# Reviewing a helical minibinder against a Mariprofundus chemotaxis receptor

The starting design was a 70-residue minibinder with two helices resting on its target, the HlyB-like 4HB MCP domain-containing chemotaxis methyl-accepting receptor of Mariprofundus sp. EBB-1. All structures and binding effects described here were computed, not measured.

Target sequence: MFGALKLKQKVFASFFIVGLFATAIAGHSYYSFDNVLNNFKGFVDFSNRAQVNLELVRNVSEIQRQALIYTYEGHQSAAEQVHTLYDGMRLTLHGGENLESVHADLIRKHLQSYMQAFEQLQKQRDLQPS

Starting binder: MADEDRTRNDDDLDRLRRKLGSKIEDLEEPLLEFFDDDDEEAREFFRQAMEQNDGDNEAELRAIRARKRR

This is the structural model for those sequences.
């Protein structure tokens, strides 16, 4: 009688201790896996923002170059490239799934202001006697 | 007299180009805000890209002016 009761307590205690260790191991593994997933998600989000930003910076550099060529050399192809680059940046801003709408709106407003100024430059150049 | 008109016209075009450059400078802060304040590597990459763009535009302008002096 007493041996069977003591044995039951030993088995129950052993399962309880093993259960605590298994729970601690599972909890640690879940926390470690969750950290890896969050780091990977952070890396994907950063990579997407960097790609969009790099594309915008590249297009800004090229639009400035084409505007400079048009301003002083008058090549109509340069003016066409300015408009093409503007349209491309608008599509990038519209399709950017990781962009906050406020930041995209600010960039869009500045690009529109730039294009208005470029169109004034085109008009000024058309008024030149030549 | 034609040389003076070209110089004045070039000065007017240069003023309009600087106006365009100013509007591009207004884009730098919104573009930088894509990166978190504590992501210094991404912010340094952006700063270097914009410095390279400024240098390329200055080099192009010098080449244009050298061609026009001939």
């Amino acid at each position: 009688m007493f041996g069977a009761l003591k044995l039951k307590q030993k088995v129950f205690a052993s399962f309880f201790i093993v259960g605590l260790f298994a729970t601690a191991i599972a909890g640690h593994s879940y926390y470690s896996f969750d950290n890896v997933l969050n780091n990977f998600k952070g890396f994907v989000d950063f990579s997407n923002r960097a790609q969009v930003n790099l594309e915008l910076v590249r297009n800004v550099s090229e639009i400035q170059r084409q505007a400079l060529i048009y301003t002083y050399e008058g090549h109509q192809s340069a003016a066409e490239q300015v408009h093409t680059l503007y349209d491309g940046m608008r599509l990038t801003l519209h399709g950017g799934e990781n962009l906050e709408s406020v930041h995209a709106d600010l960039i869009r407003k500045h690009l529109q202001s730039y294009m208005q100024a470029f169109e004034q430059l085109q008009k000024q150049r058309d008024l030149q006697p030549s | 007299m034609a040389d003076e008109d070209r110089t004045r016209n070039d000065d007017d075009l240069d003023r309009l180009r600087r106006k365009l450059g100013s509007k591009i400078e207004d884009l730098e802060e919104p573009l930088l805000e894509f990166f978190d304040d504590d992501d210094e590597e991404a912010r340094e990459f952006f700063r270097q890209a914009m410095e390279q763009n400024d240098g390329d535009n200055e080099a192009e302008l010098r080449a244009i002016r050298a061609r026009k002096r001939r």

The binder's first helix laid L13, L16, L20, I24, L27 and L31 along the target's helices, meeting side chains such as target L121, Y114 and I107. Its second helix ran from target L54 to Y72 and E73. Below, residues belong to the binder unless marked as the target's.

## D39->W

The predicted effect of D39->W on target engagement was a reduction relative to the starting design. The loop aspartate had only grazed target F46. Tryptophan could not be placed with confidence, so the structural cause remained unclear.

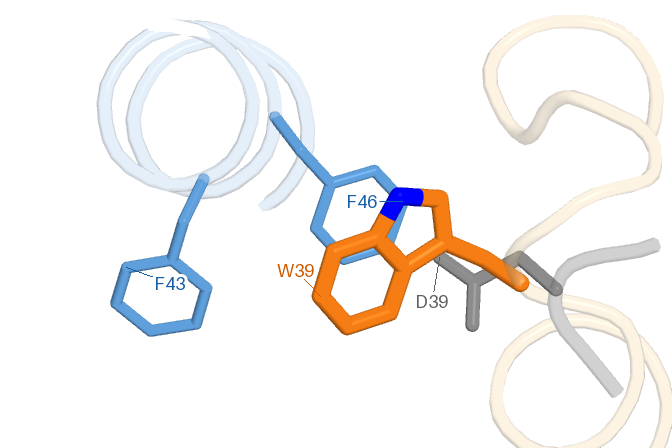
D39->W near target F43 and F46, with the old side chain gray, the new one orange and target residues blue. The close-ups each come from a single predicted structure, whose polar contacts are dashed; some don't hold up in repeat predictions, and the text doesn't count them.

## L13->Y

L13->Y was predicted to make binding neither stronger nor weaker. Leucine in the first helix had touched target T71; tyrosine also reached target L121, Q124 and R125, hydrogen bonding to R125 and the T71 backbone. Hydrogen bonds from D14 and N53 disappeared, perhaps offsetting those gains. Leucine stayed.

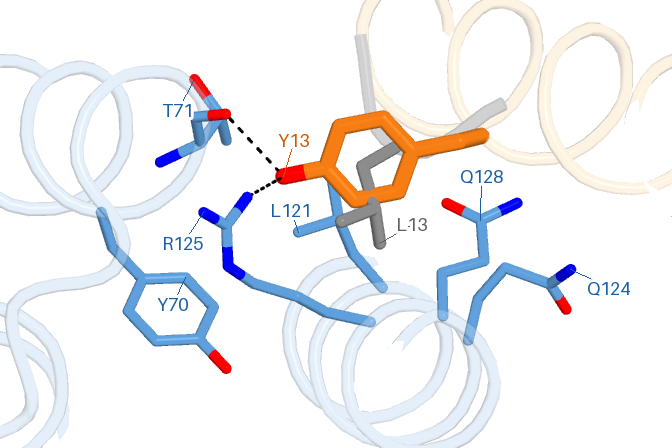
L13->Y near target T71, L121, Q124 and R125, with the old binder laid onto the new pose.

## D36->G

Modelled engagement by the D36->G variant persisted essentially unchanged. The loop aspartate had brushed target R49 and glycine made no lasting contact, suggesting that this side chain contributed little. The swap was not kept.

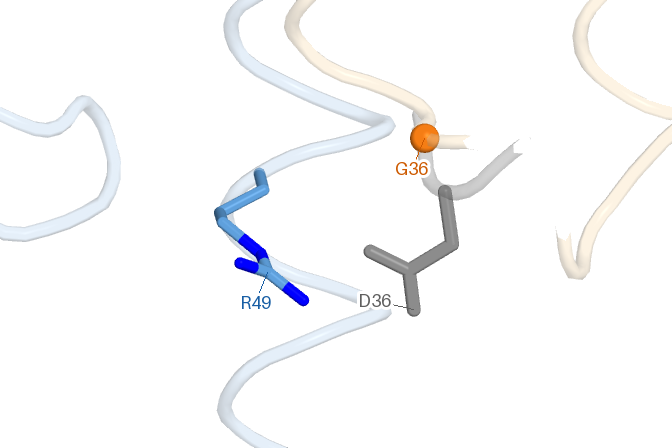
D36->G beside target R49.

## P30->A

The binder was next altered by P30->A, which greatly tightened its predicted grip. Both residues sat against target L106 and I107, so the explanation may lie in the backbone: proline disrupts helical hydrogen bonding, whereas alanine favors it. Further along the first helix, R17 gained hydrogen bonds to target T71, although D14 and L31 lost theirs to the target. This became the best design so far.

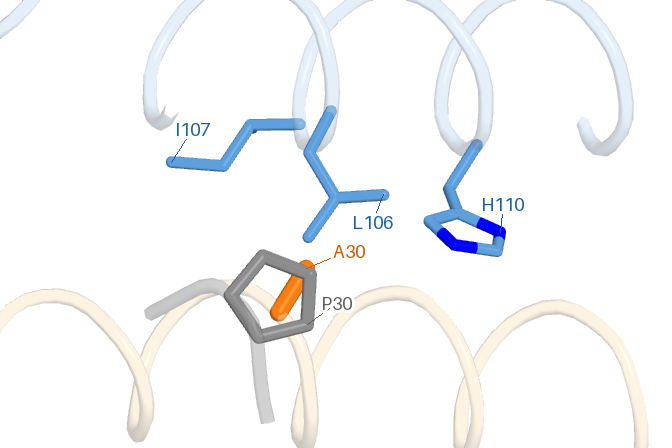
P30->A with target L106, I107 and H110.

## N57->D

In the modelled complex, the N57->D variant bound far less favorably than the best design so far. Asparagine in the second helix had hydrogen bonded to the backbone of target S61 and leaned on target R65. Aspartate scarcely reached either. It cannot donate a hydrogen bond as the amide can, which probably mattered more than having an arginine nearby.

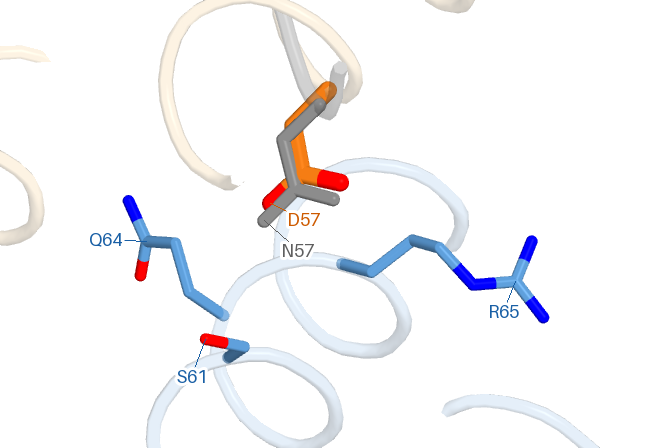
N57->D with target S61, Q64 and R65.

## E60->A

Carrying E60->A, the predicted complex appeared less stable. Glutamate, one turn beyond N57, had formed a salt bridge with target R65. Alanine offered neither the charge nor the reach, and L61 also lost contact with target L68. Glutamate stayed.

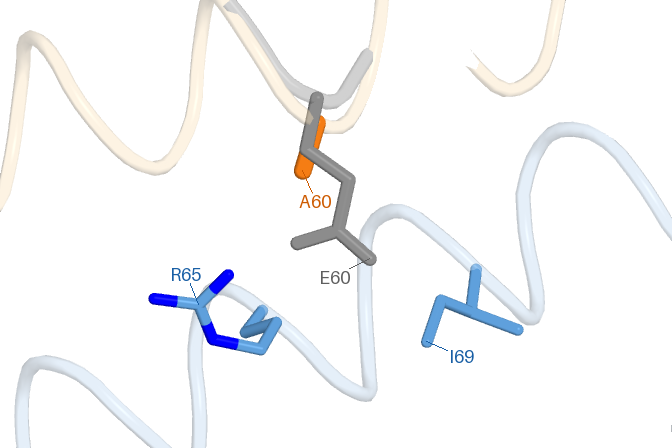
E60->A near target R65 and I69.

## D26->E

D26->E left computed engagement comparable to the best design so far. The longer acid in the first helix had less contact with target H110 than aspartate did, while A30 picked up contact with that histidine, possibly compensating. Aspartate was retained.

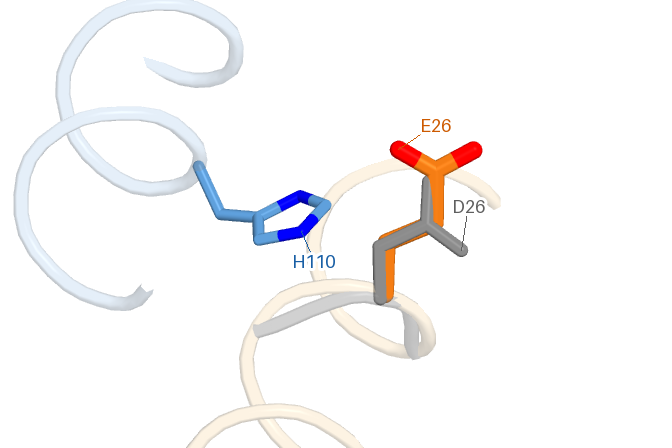
D26->E beside target H110.

## L20->F

The effect of L20->F was much weaker predicted binding. Both side chains lay against target Y114, A117 and F118, midway along the first helix, but with phenylalanine R17 lost its hydrogen bonds to target T71. The rigid ring may have been too bulky for a site that leucine already filled.

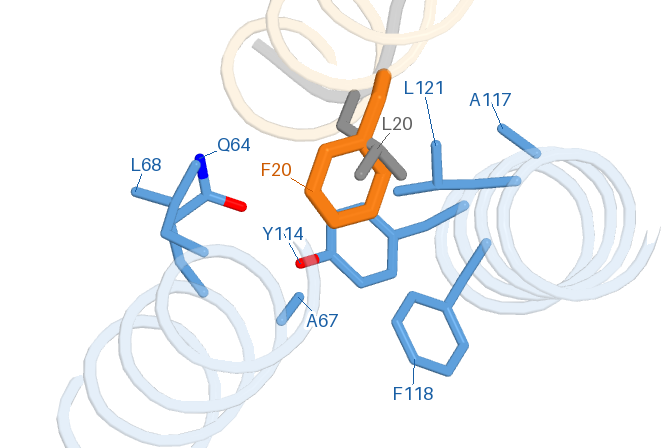
L20->F among target Y114, A117, F118 and L121.

## R6->S

Predicted engagement by the R6->S variant held about level. Neither residue, near the start of the first helix, touched the target consistently. Arginine stayed.

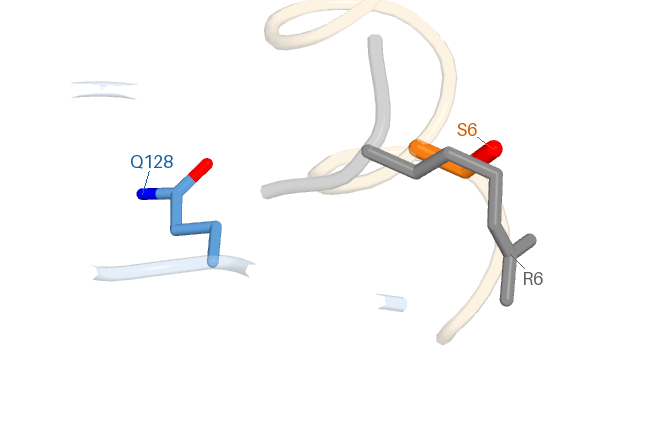
R6->S near target Q128.

## R67->K

With R67->K, the binder's modelled grip remained much as it was. Arginine near the end of the second helix had formed a salt bridge with target E73, which lysine did not maintain. That bridge seemed dispensable, though new contacts from F34 and F46 may have masked its loss. The swap was set aside.

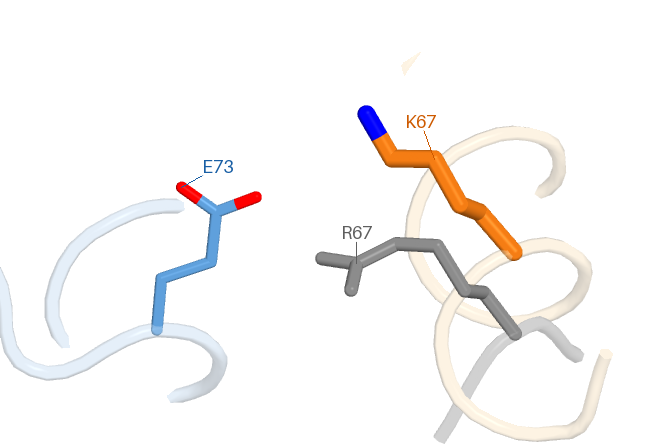
R67->K beside target E73.

## N9->W

The N9->W variant was computed to bind more favorably than the best design so far. Asparagine had hydrogen bonded to target Q124 and Q128. Tryptophan spread across target Q124, R125, Q128 and P129, where a helix runs into a loop, and hydrogen bonded to the Q124 backbone. Its broad ring plausibly buried more surface, and L13 gained contact with target T71 and L121. Although R17 lost its bonds to target T71, W9 was carried forward alongside A30.

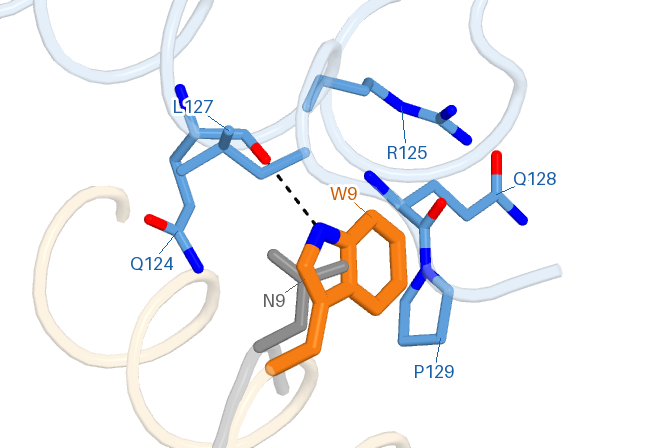
N9->W with target Q124, R125, L127, Q128 and P129.

## K68->F

Carrying K68->F, the modelled complex looked far less stable. Lysine at the end of the second helix had rested on target Y72 and hydrogen bonded to its backbone. Phenylalanine touched target Y72 and E73 but had no side-chain donor. That loss, together with lost contacts at W9 and L13, may explain the drop.

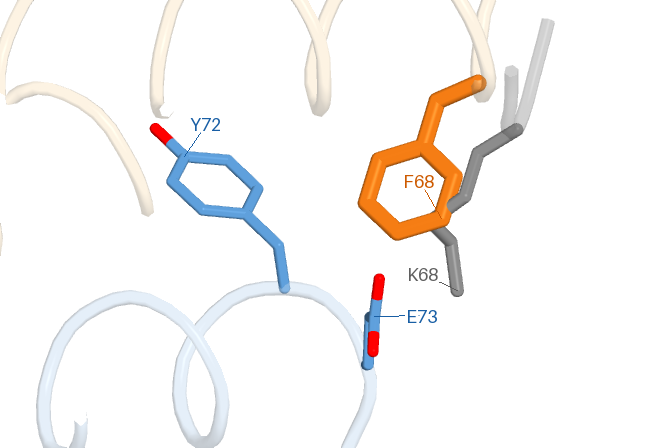
K68->F with target Y72 and E73.

## I24->Y

The effect of I24->Y on predicted engagement was negligible. Tyrosine met the same target residues as isoleucine, V60, Q64 and Y114, while contacts elsewhere on the first helix came and went. The site apparently accepted a ring without rewarding it, and isoleucine stayed.

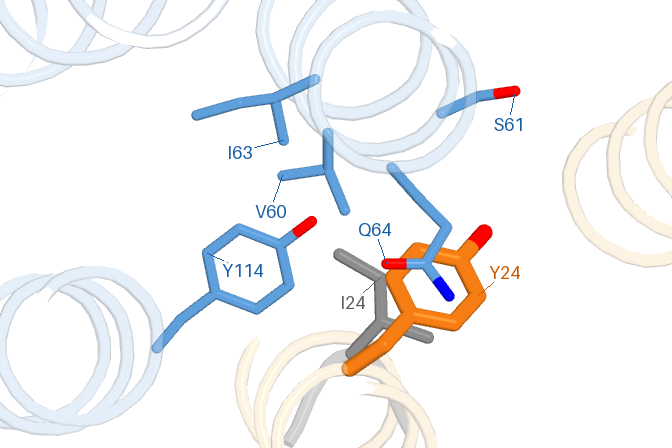
I24->Y with target V60, Q64 and Y114.

## R17->E

R17->E was predicted to weaken binding. Glutamate still touched target L68 and Y72 but lacked arginine's hydrogen bond to Y72, and W9 and L13 lost contacts nearby. The long, hydrogen-bond-donating arginine probably helped seat this part of the first helix, and it was retained.

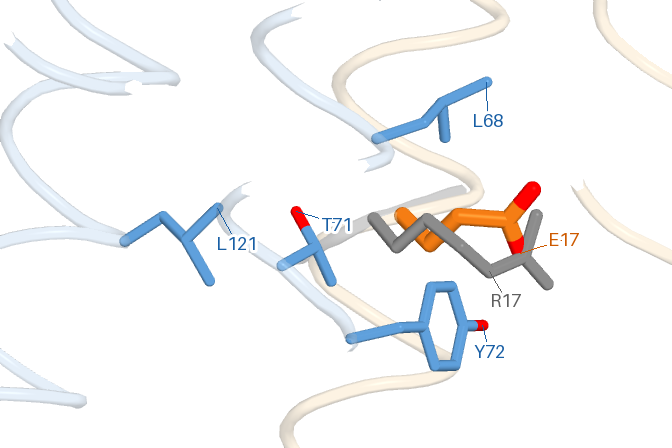
R17->E near target L68, T71 and Y72.

## R6->E

Computed engagement by the R6->E variant waned. Arginine had only skimmed target P129 and glutamate made no lasting contact, so direct interactions explained little. W9 lost contact with target P129 and its bond to the target Q124 backbone. Since serine had been tolerated before W9 arrived, the negative charge or an indirect effect on W9 may have been responsible.

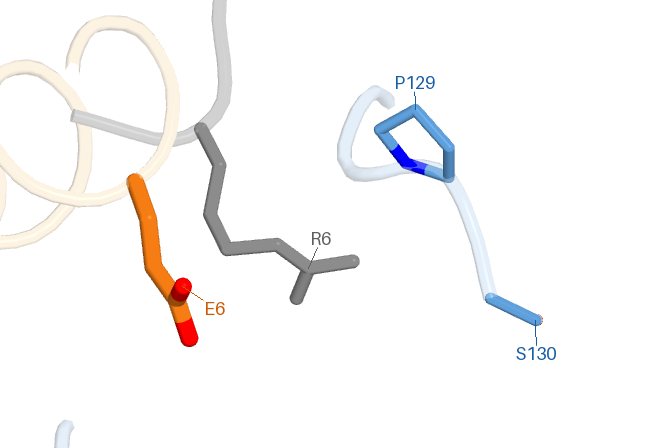
R6->E near target P129 and S130.

## F34->Q

Altering the binder by F34->Q tightened its predicted grip. Phenylalanine at the end of the first helix had lain against target N53, H103 and I107. Glutamine kept the H103 contact and hydrogen bonded to target N53, suggesting that this partly polar edge suited an amide. Despite lost contacts at L31, F35 and D39, Q34 joined W9 and A30 in the best design so far.

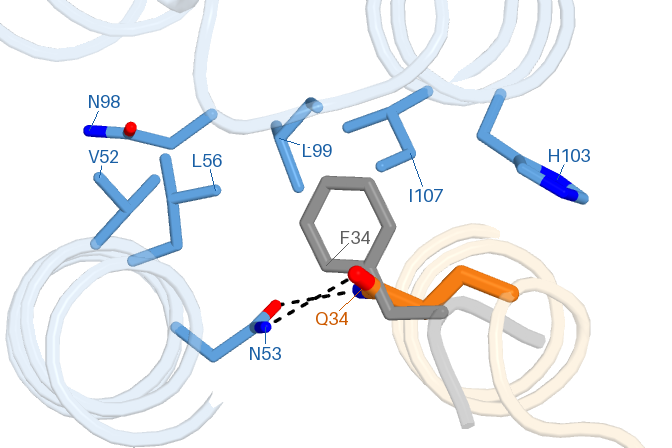
F34->Q with target N53, H103 and I107.

## I64->R

In the modelled complex, the I64->R variant bound less favorably. Isoleucine in the second helix had nestled against target I69, Y72 and E73. Arginine formed a salt bridge with target E73, but gave up the Y72 contact and approached the like-charged target R65. R67 also lost its own bridge to target E73, so the swap seemingly just moved a charge pair at the cost of nonpolar packing.

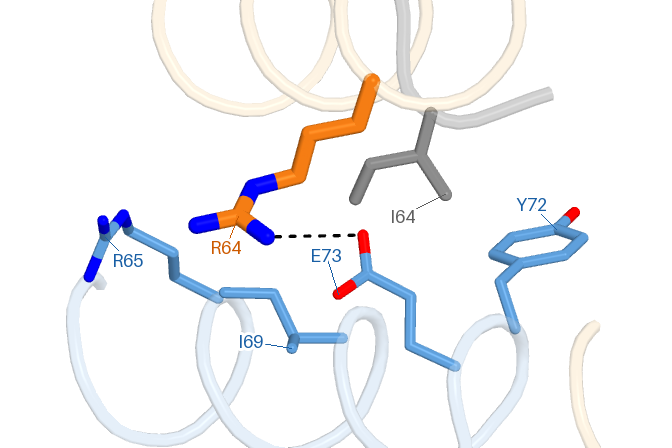
I64->R among target R65, I69, Y72 and E73.

## F35->Y

Carrying F35->Y, the predicted complex appeared about as stable as the best design so far. The loop phenylalanine had hardly reached target N53, whereas tyrosine touched it and formed a hydrogen bond. With Q34 already bonded there, another partner perhaps added little. The swap was not kept.

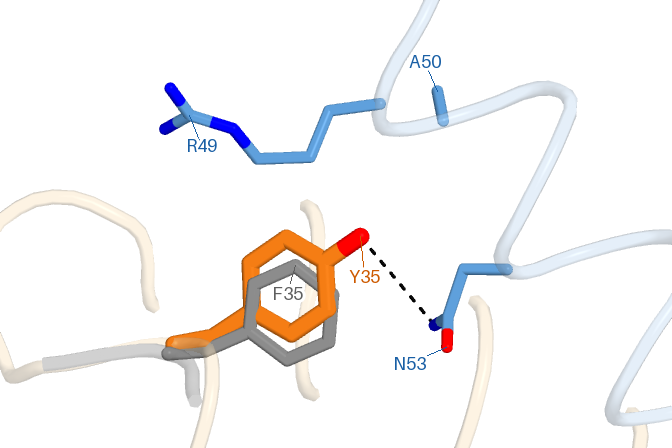
F35->Y near target R49, A50 and N53.

## The resulting design

The best design overall carried N9->W/P30->A/F34->Q. It was predicted to bind far better than the starting design, with a confidently modelled interface.

Final binder: MADEDRTRWDDDLDRLRRKLGSKIEDLEEALLEQFDDDDEEAREFFRQAMEQNDGDNEAELRAIRARKRR

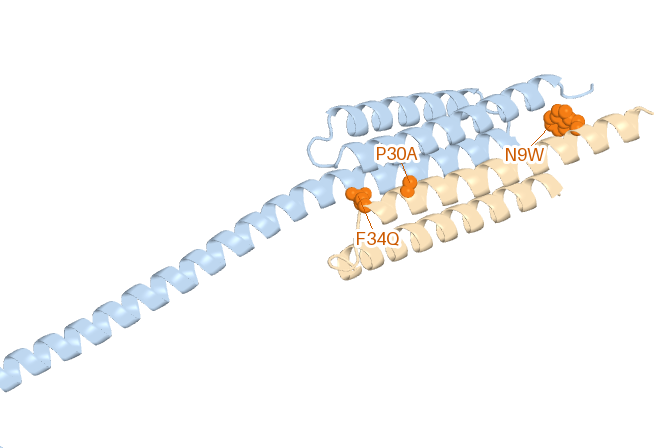
The final complex, with the target pale blue, the binder pale orange and side chains that differ from the start as orange spheres.

## What this target wants

The predictions favored an unbroken first helix, with alanine rather than proline at position 30 and a nonpolar face built from L13, L16, L20, I24, L27 and L31. Tyrosine was tolerated at 13 and 24, but position 20 preferred leucine to phenylalanine. At the helix ends, they favored tryptophan at 9, over target Q124 to P129, and glutamine at 34, beside target N53.

On the second helix, they favored N57 and K68 as donors to the target backbone, E60 opposite target R65, and nonpolar I64 against target I69 and Y72. On the first, R17 supplied another hydrogen bond to target Y72.

The swaps to avoid, according to the predictions, were acids at 6, 17 or 57, phenylalanine at 20 or 68, alanine at 60, arginine at 64 and, for unclear reasons, tryptophan at 39. An added hydrogen bond or salt bridge did not by itself ensure better predicted binding.